User: Which surface of the target does this nanobody cover? The target is a DUF4326 domain-containing protein from pithoviruses.

Target: MEPDRTPQLTFRIIPKPIILGKCQPPTLINLKGQKNILGPELEKGPSNLIYIGRQMYMGGWKLPKSKWYNPYSVKKYGLASAISCYRLHITNNTNLLDSLSELNGKILACWCHPKLCHGDILIELFNLYVVQYLDDTDQ

Starting nanobody: QVQLVESGGGLVQSGDSLRLSCTASGRISRLLGPGWYRQAPGKRRELVADILRGGLELYADSVKGRFTISRDNTKDTVYLQMNSLKPEDTAVYYCNAWNLRSREEYWGKGTQVTVSS

A model of the two together, with the target as the first chain:
Amino acid sequence: MEPDRTPQLTFRIIPKPIILGKCQPPTLINLKGQKNILGPELEKGPSNLIYIGRQMYMGGWKLPKSKWYNPYSVKKYGLASAISCYRLHITNNTNLLDSLSELNGKILACWCHPKLCHGDILIELFNLYVVQYLDDTDQ
Amino acid sequence: QVQLVESGGGLVQSGDSLRLSCTASGRISRLLGPGWYRQAPGKRRELVADILRGGLELYADSVKGRFTISRDNTKDTVYLQMNSLKPEDTAVYYCNAWNLRSREEYWGKGTQVTVSS
Repeated sequence: MEPDRTPQLTFRIIPKPIILGKCQPPTLINLKGQKNILGPELEKGPSNLIYIGRQMYMGGWKLPKSKWYNPYSVKKYGLASAISCYRLHITNNTNLLDSLSELNGKILACWCHPKLCHGDILIELFNLYVVQYLDDTDQ
Repeated sequence: QVQLVESGGGLVQSGDSLRLSCTASGRISRLLGPGWYRQAPGKRRELVADILRGGLELYADSVKGRFTISRDNTKDTVYLQMNSLKPEDTAVYYCNAWNLRSREEYWGKGTQVTVSS
């Protein structure tokens, strides 16, 4: 089943991204095998570690659903469609789009890296939305 | 406002190759995409191929191994090399891009690809 690719025609004022300090695009890590090091809620990890996945309470993990989760599963949609729909999910959600600056300097924790996943889309959108905006204003 | 212009479509026979081009009137380095979509009559528009900023390529399962997407930022152009074309590939092919800062989505007018048996 192909996802619906209907453009959303909503015109809203998009706030200027705000980054305090140095601009640092986010990076990715995979949580597999890391529970003992990071803790079941990531409470033992670095303070800049952010979970980006679905709810995970299996295997001793205690991770609530992240606002950055991908609602389009690869099993149901296939990789290309799941990633394409995720791009639309973020770009059509003003709250998420405006929140991309929160990813500055963050380590994004997922289950699939280094395989392509929605975390790669978040990095792409950060670079286009946040970094490019800052470059345009450096004149 | 960015304009996207597709070219390279046509009528070909099964097994032939075509190369589509999508040229932007603005800098594609500032855009999400451009990616390739297609729409056959009576069907929904579907993703064909896309290329991420880091060079990772996405393909629909139906075209994987036959189609190749590429990007040339110096020419503000994205290409779709379509090999081993099948009648099922008959569609209008569109490129799509998005300016995230302005929240403007751009679609080209499309280029017809018709593959006869």

Expert: It covers a mostly helical face, where the target's Leu125, Leu128 and Tyr129 form a hydrophobic patch bordered by charged Arg87, Glu124 and Asp136. The binder's framework and CDR3 also reach target Arg5. Numbering is sequential along each chain, not an antibody scheme. All structures and outcomes are computed, with each effect resting on a model's interface score, untested by experiment.

User: The first step is Leu52Asn, in the binder's CDR2. The leucine rests against target Ile121 and Glu124.

Expert: The variant is far inferior to the start by the score. The model cannot place it reliably, perhaps because a polar amide is a poor partner for that isoleucine.

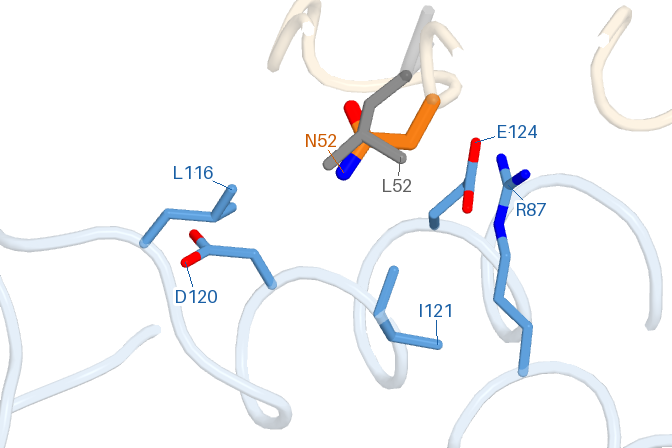
Leu52Asn laid onto the earlier pose near target Ile121 and Glu124, with the old side chain gray, the new one orange and target residues blue. Throughout, dashed lines are the polar contacts of just the one model drawn; only those that persist from model to model count as bonds in the text.

User: What about Arg30Tyr/Glu105Asp? Arg30, in CDR1, touches target Gln132 and forms a salt bridge with Asp136, while Glu105, in CDR3, pairs with target Arg5.

Expert: The score is essentially unchanged, so the starting design stays. Tyr30 lies against target Tyr129, Gln132 and Tyr133, hydrogen bonding to Asp136 and the Tyr133 backbone, while Asp105 only grazes Arg5. The new contacts may offset the lost salt bridges.

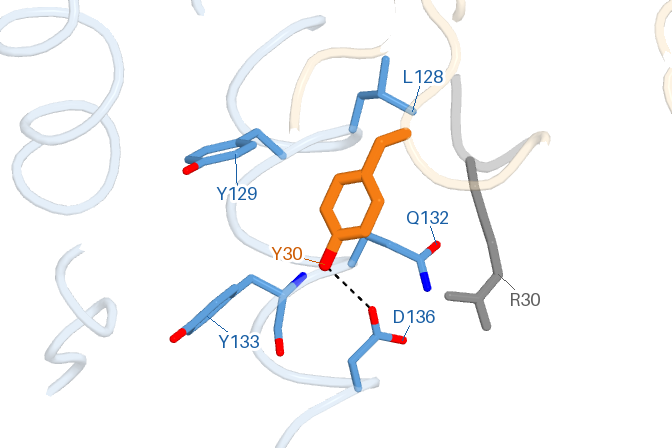
Arg30Tyr with target Tyr129, Gln132, Tyr133 and Asp136.

User: And Leu100Trp? This CDR3 leucine sits against target Thr91, Leu125, Leu128 and Tyr129.

Expert: It is predicted to bind more tightly and becomes the best design so far. Trp100 keeps target Leu128 and Tyr129, reaches Gln132 and Tyr133, and hydrogen bonds to Tyr129 through its own backbone. The broad ring probably suits this aromatic stretch.

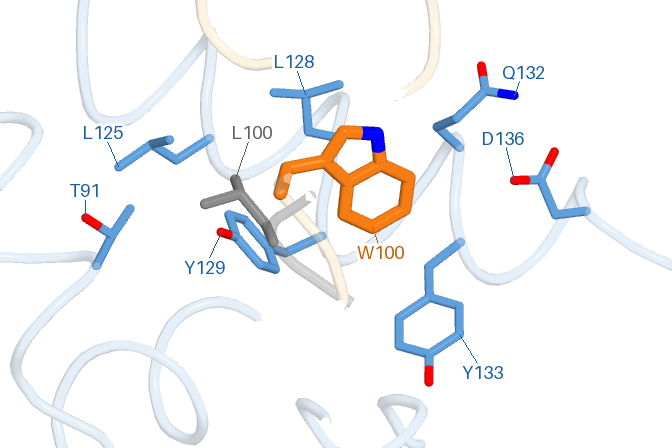
Leu100Trp with target Leu125, Leu128, Tyr129 and Tyr133.

User: Now Glu105Asp alone, on that design. The glutamate still pairs with target Arg5.

Expert: Predicted binding is much weaker, and no dependable pose emerges. Aspartate keeps the charge but is one carbon shorter, so it may fall short of Arg5 in this arrangement.

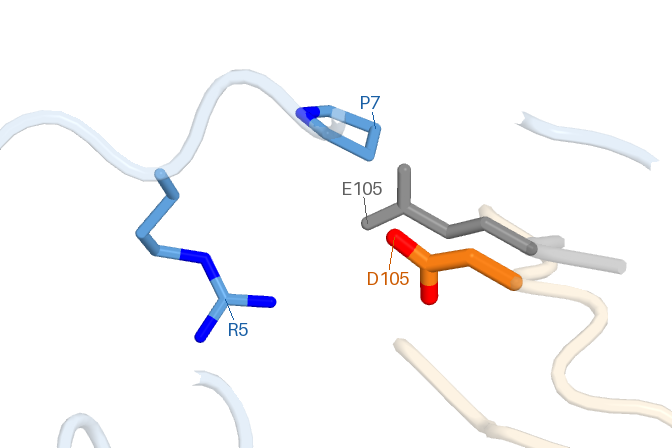
Glu105Asp laid onto the earlier pose near target Arg5 and Pro7.

User: How does Trp98Phe fare? This CDR3 tryptophan currently touches target Pro7 and Leu88.

Expert: By the score it falls far below the best design so far. Its placement is uncertain, but the smaller ring may leave hydrophobic space unfilled.

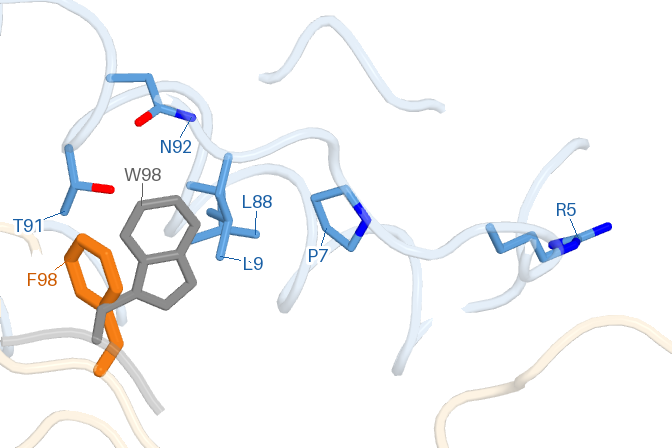
Trp98Phe with target Pro7, Leu88 and Thr91.

User: What does Leu52Tyr do, where the leucine meets target Ile121 and Glu124?

Expert: The model predicts much weaker binding. It finds no convincing pose, so I can only suggest that the larger ring is hard to accommodate in this background.

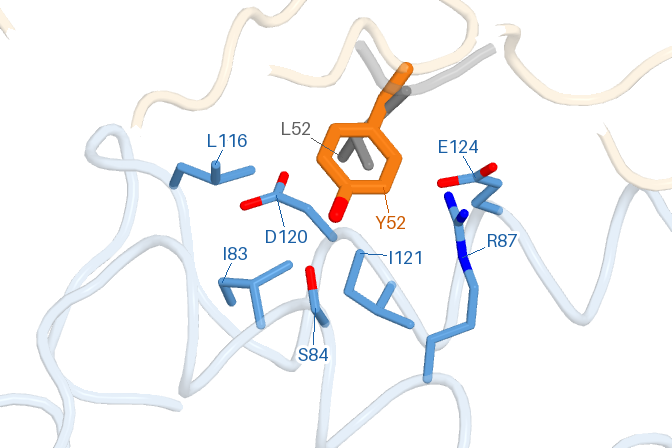
Leu52Tyr with target Leu116, Ile121 and Glu124.

User: Next is Asp50Glu, in CDR2. The aspartate forms a salt bridge with target Arg87.

Expert: This is far inferior by the score, with no trustworthy complex. The charge is unchanged, so the pairing may depend on side-chain length.

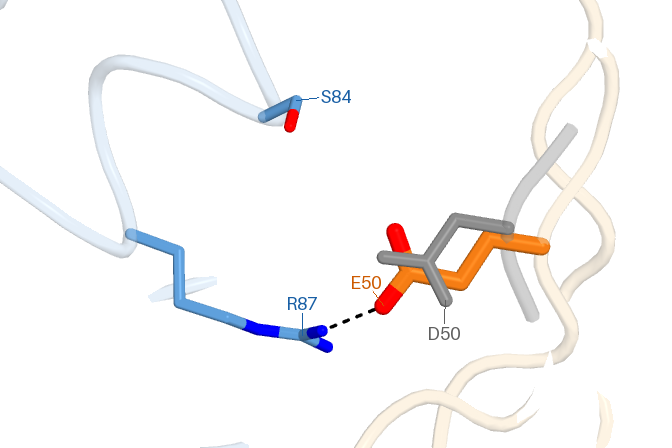
Asp50Glu with target Ser84 and Arg87.

User: And Trp100Ile, replacing the ring that contacts target Leu128, Tyr129, Gln132 and Tyr133?

Expert: It is predicted to bind more weakly, so tryptophan stays. Ile100 touches target Thr91, Leu97, Leu125, Leu128 and Tyr129, much as leucine does, but loses Gln132, Tyr133 and the backbone hydrogen bond. Hydrophobicity alone seems less useful than a large ring.

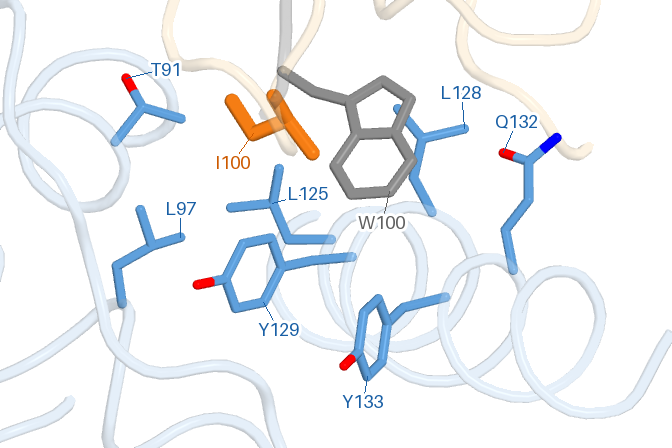
Trp100Ile with target Leu125, Leu128, Tyr129 and Tyr133.

User: What about Asp50Ala/Ser102Tyr? Asp50 pairs with target Arg87, and Ser102, in CDR3, only brushes target Thr10 through Ile13.

Expert: The pair is far inferior by the score and cannot be positioned with confidence. Alanine cannot form the salt bridge and tyrosine may crowd its surroundings, but their effects cannot be separated.

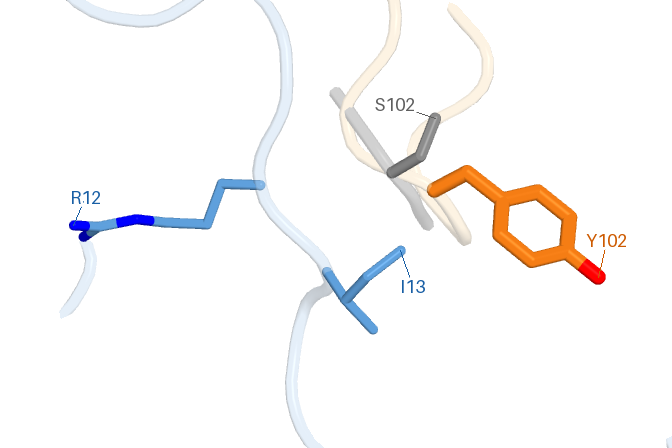
Ser102Tyr laid onto the earlier pose near target Arg12 and Ile13.

User: Then Arg101Val, in CDR3. The arginine touches target Tyr133, forms a salt bridge with Asp136, and shares a backbone hydrogen bond with Ile14.

Expert: Binding is predicted to be much weaker, and the pose is unresolved. Short, neutral valine cannot pair with Asp136, and its branching might also disturb the loop.

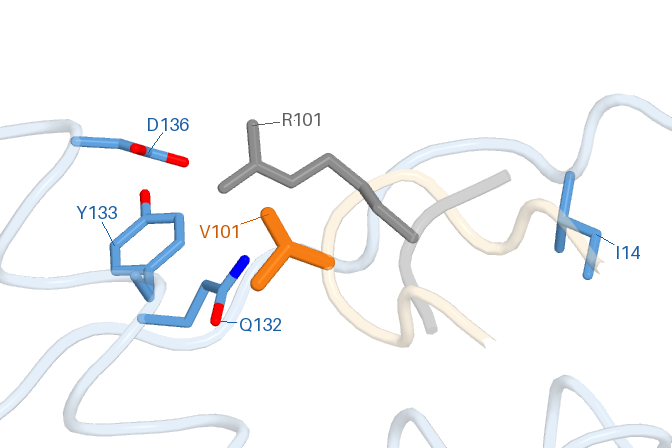
Arg101Val with target Ile14, Tyr133 and Asp136.

User: What happens with Gly54Ser? This CDR2 glycine has no consistent contact with the target.

Expert: It is superior by the score and joins Trp100 in the best design so far. Ser54 makes no lasting contact either, while binder Arg103 trades target Ile14 for Thr91. The contacts do not explain the gain, though serine might restrict the loop's flexibility.

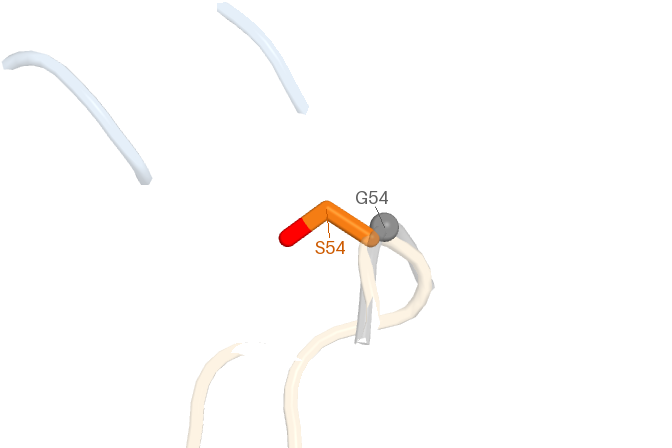
Gly54Ser, with no target residue close enough to draw.

User: On that design, what about Leu52Tyr/Glu105Asp? Leu52 touches target Asp120, Ile121 and Glu124, while Glu105 pairs with Arg5 and touches Pro7.

Expert: Together they are predicted to bind more tightly, and both are carried forward. The pose shifts: Tyr52 lies against target Leu116, Ile121 and Glu124, and Asp105 switches its salt bridge to Arg87. Binder Tyr37 leaves target Arg5, and binder Arg30 gains Val131 and a salt bridge with Asp135.

Each substitution alone is far inferior in the design with Gly54. They may need each other, or Ser54, to favor this arrangement.

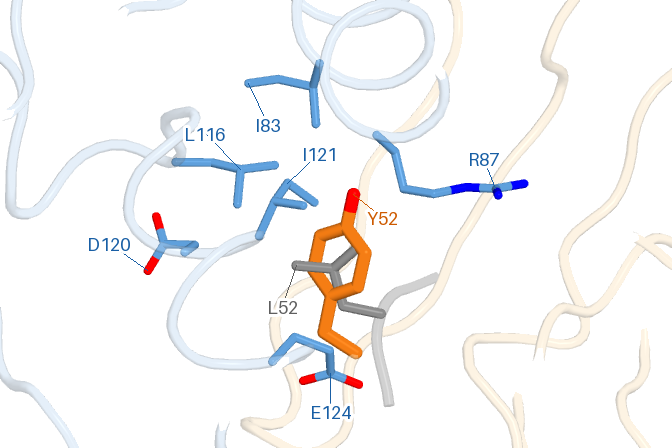
Leu52Tyr with target Leu116, Ile121 and Glu124.

User: And Arg103His? This CDR3 arginine now touches target Leu97 and forms a salt bridge with Asp98.

Expert: The score marks it as far inferior, and the model settles on no reliable pose. Histidine is shorter and mostly neutral, so it probably cannot sustain the pairing with Asp98.

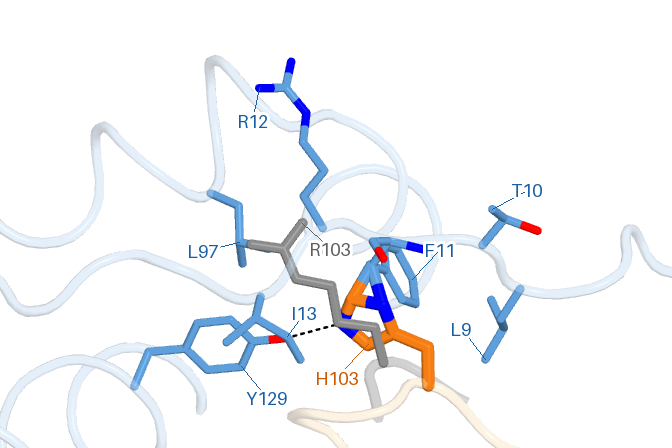
Arg103His with target Phe11, Leu97 and Tyr129.

User: What does Trp98Phe do in the shifted pose, where the tryptophan rests on target Thr91, Leu97 and Leu125?

Expert: Predicted binding is weaker, so Trp98 remains. Phe98 touches the same residues, so the partners alone do not explain it. The smaller ring may fill the site less fully, and binder Leu58 also loses target Leu79.

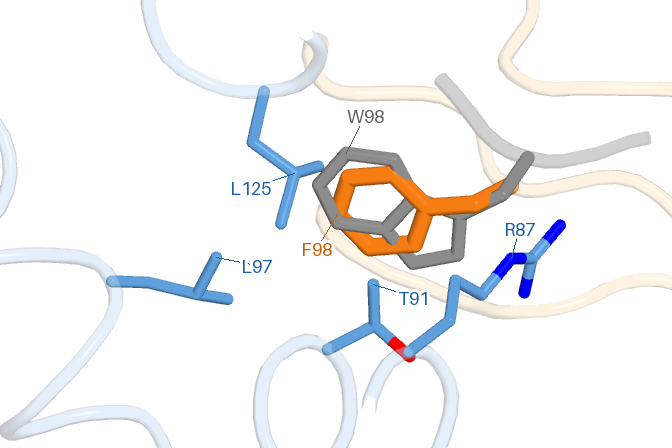
Trp98Phe with target Thr91, Leu97 and Leu125.

User: How about Arg53His, in CDR2? The arginine leans on target Glu124 and hydrogen bonds to it through the binder's backbone.

Expert: This variant is superior by the score and becomes the best design so far. His53 retains both interactions and adds target Leu128, which binder Leu32 also regains. A compact ring may fit this hydrophobic edge better, and the backbone bond needs no positive charge.

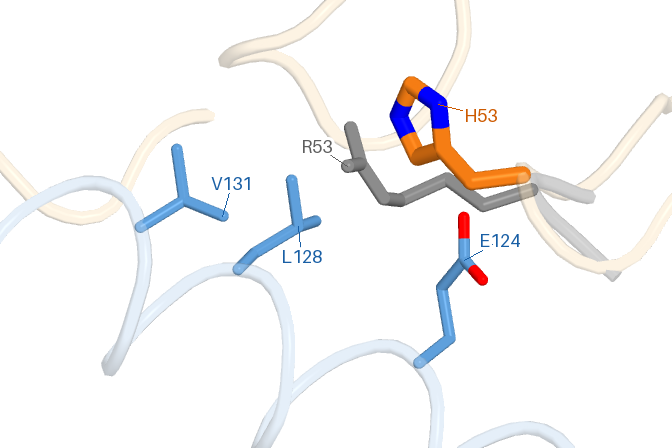
Arg53His with target Glu124, Leu128 and Val131.

User: Consider Trp98Phe/Trp100Leu. Trp98 touches target Thr91, Leu97 and Leu125. Trp100 now contacts the target's Leu97, Leu100, Leu125, Leu128 and Tyr129, and hydrogen bonds to the Leu125 backbone.

Expert: The pair is predicted to bind much more weakly. The pose moves, Phe98 keeps only target Thr91, and the binder's new Leu100 keeps Leu125, Leu128 and Tyr129 without the hydrogen bond. Binder Tyr52 and Leu58 both lose target Leu116. Shrinking both side chains probably underfills the hydrophobic patch, though each one's share is unclear.

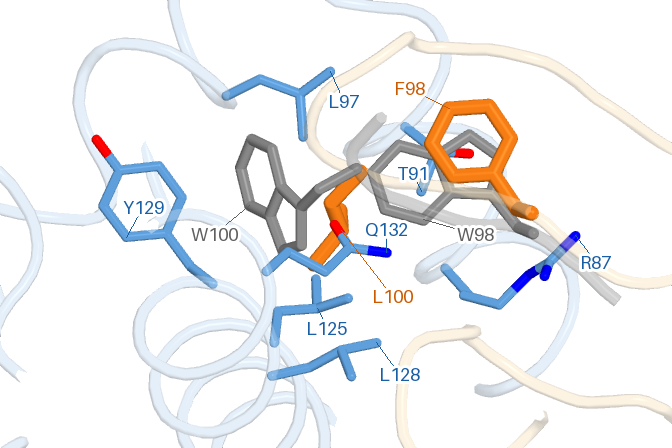
Trp98Phe/Trp100Leu with target Thr91, Leu97, Leu125 and Tyr129.

User: And Trp100Leu/Asp105Glu? Trp100 has those same contacts, and Asp105 pairs with target Arg87.

Expert: It is far inferior by the score. The pose shifts toward the starting contacts: binder Leu100 touches target Thr91, Leu125, Leu128 and Tyr129, Glu105 returns to Arg5, and binder Arg30 trades Asp135 for Asp136. The two reversions together seem to undo the newer arrangement.

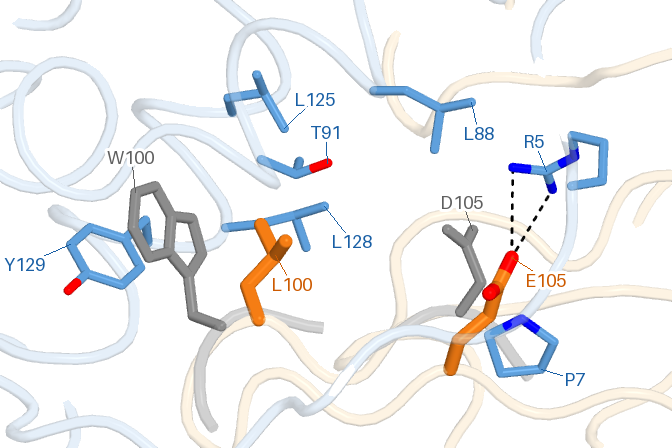
Trp100Leu/Asp105Glu with target Arg5, Thr91, Leu125 and Tyr129.

User: Which design is best overall?

Expert: The one carrying Leu52Tyr/Arg53His/Gly54Ser/Leu100Trp/Glu105Asp. It is predicted to bind much more tightly than the start, with a confidently modelled interface.

Final nanobody: QVQLVESGGGLVQSGDSLRLSCTASGRISRLLGPGWYRQAPGKRRELVADIYHSGLELYADSVKGRFTISRDNTKDTVYLQMNSLKPEDTAVYYCNAWNWRSREDYWGKGTQVTVSS

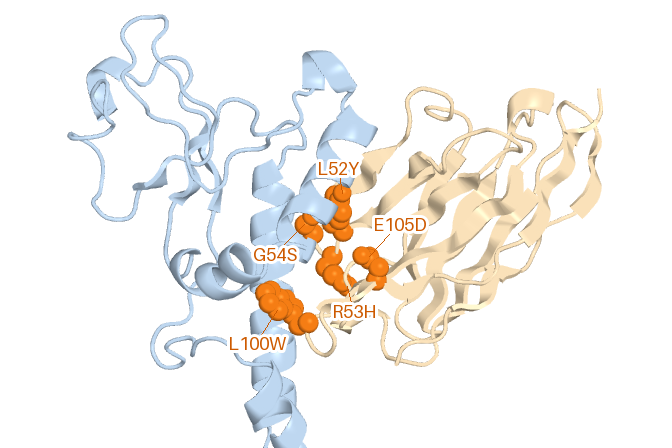
The final complex, with the target pale blue, the binder pale orange and side chains that differ from the start as orange spheres.

User: So what does this target want from a binder?

Expert: The predictions favor large aromatic side chains on its hydrophobic patch. Tryptophans at binder positions 98 and 100 cover target Thr91, Leu97, Leu125, Leu128 and Tyr129, and every smaller replacement tried fares worse.

In CDR2, they favor Tyr52 against target Leu116 and Ile121, His53 beside Glu124 and Leu128, and Ser54, whose role is unclear. Binder Leu32, Leu47 and Leu58 add packing, though none is varied here.

Around the rim, they favor complementary charges: binder Arg101 with target Asp136, Arg103 with Asp98, and Asp105 with Arg87. Binder Arg30 pairs with target Asp135, but tyrosine there is tolerated in one earlier combination.

They argue against shortening Arg101 or Arg103, putting asparagine at 52, or replacing Asp50, at least in the earlier pose. Tyr52 and Asp105 are favored only together, in a design with Ser54, so avoid transferring either alone.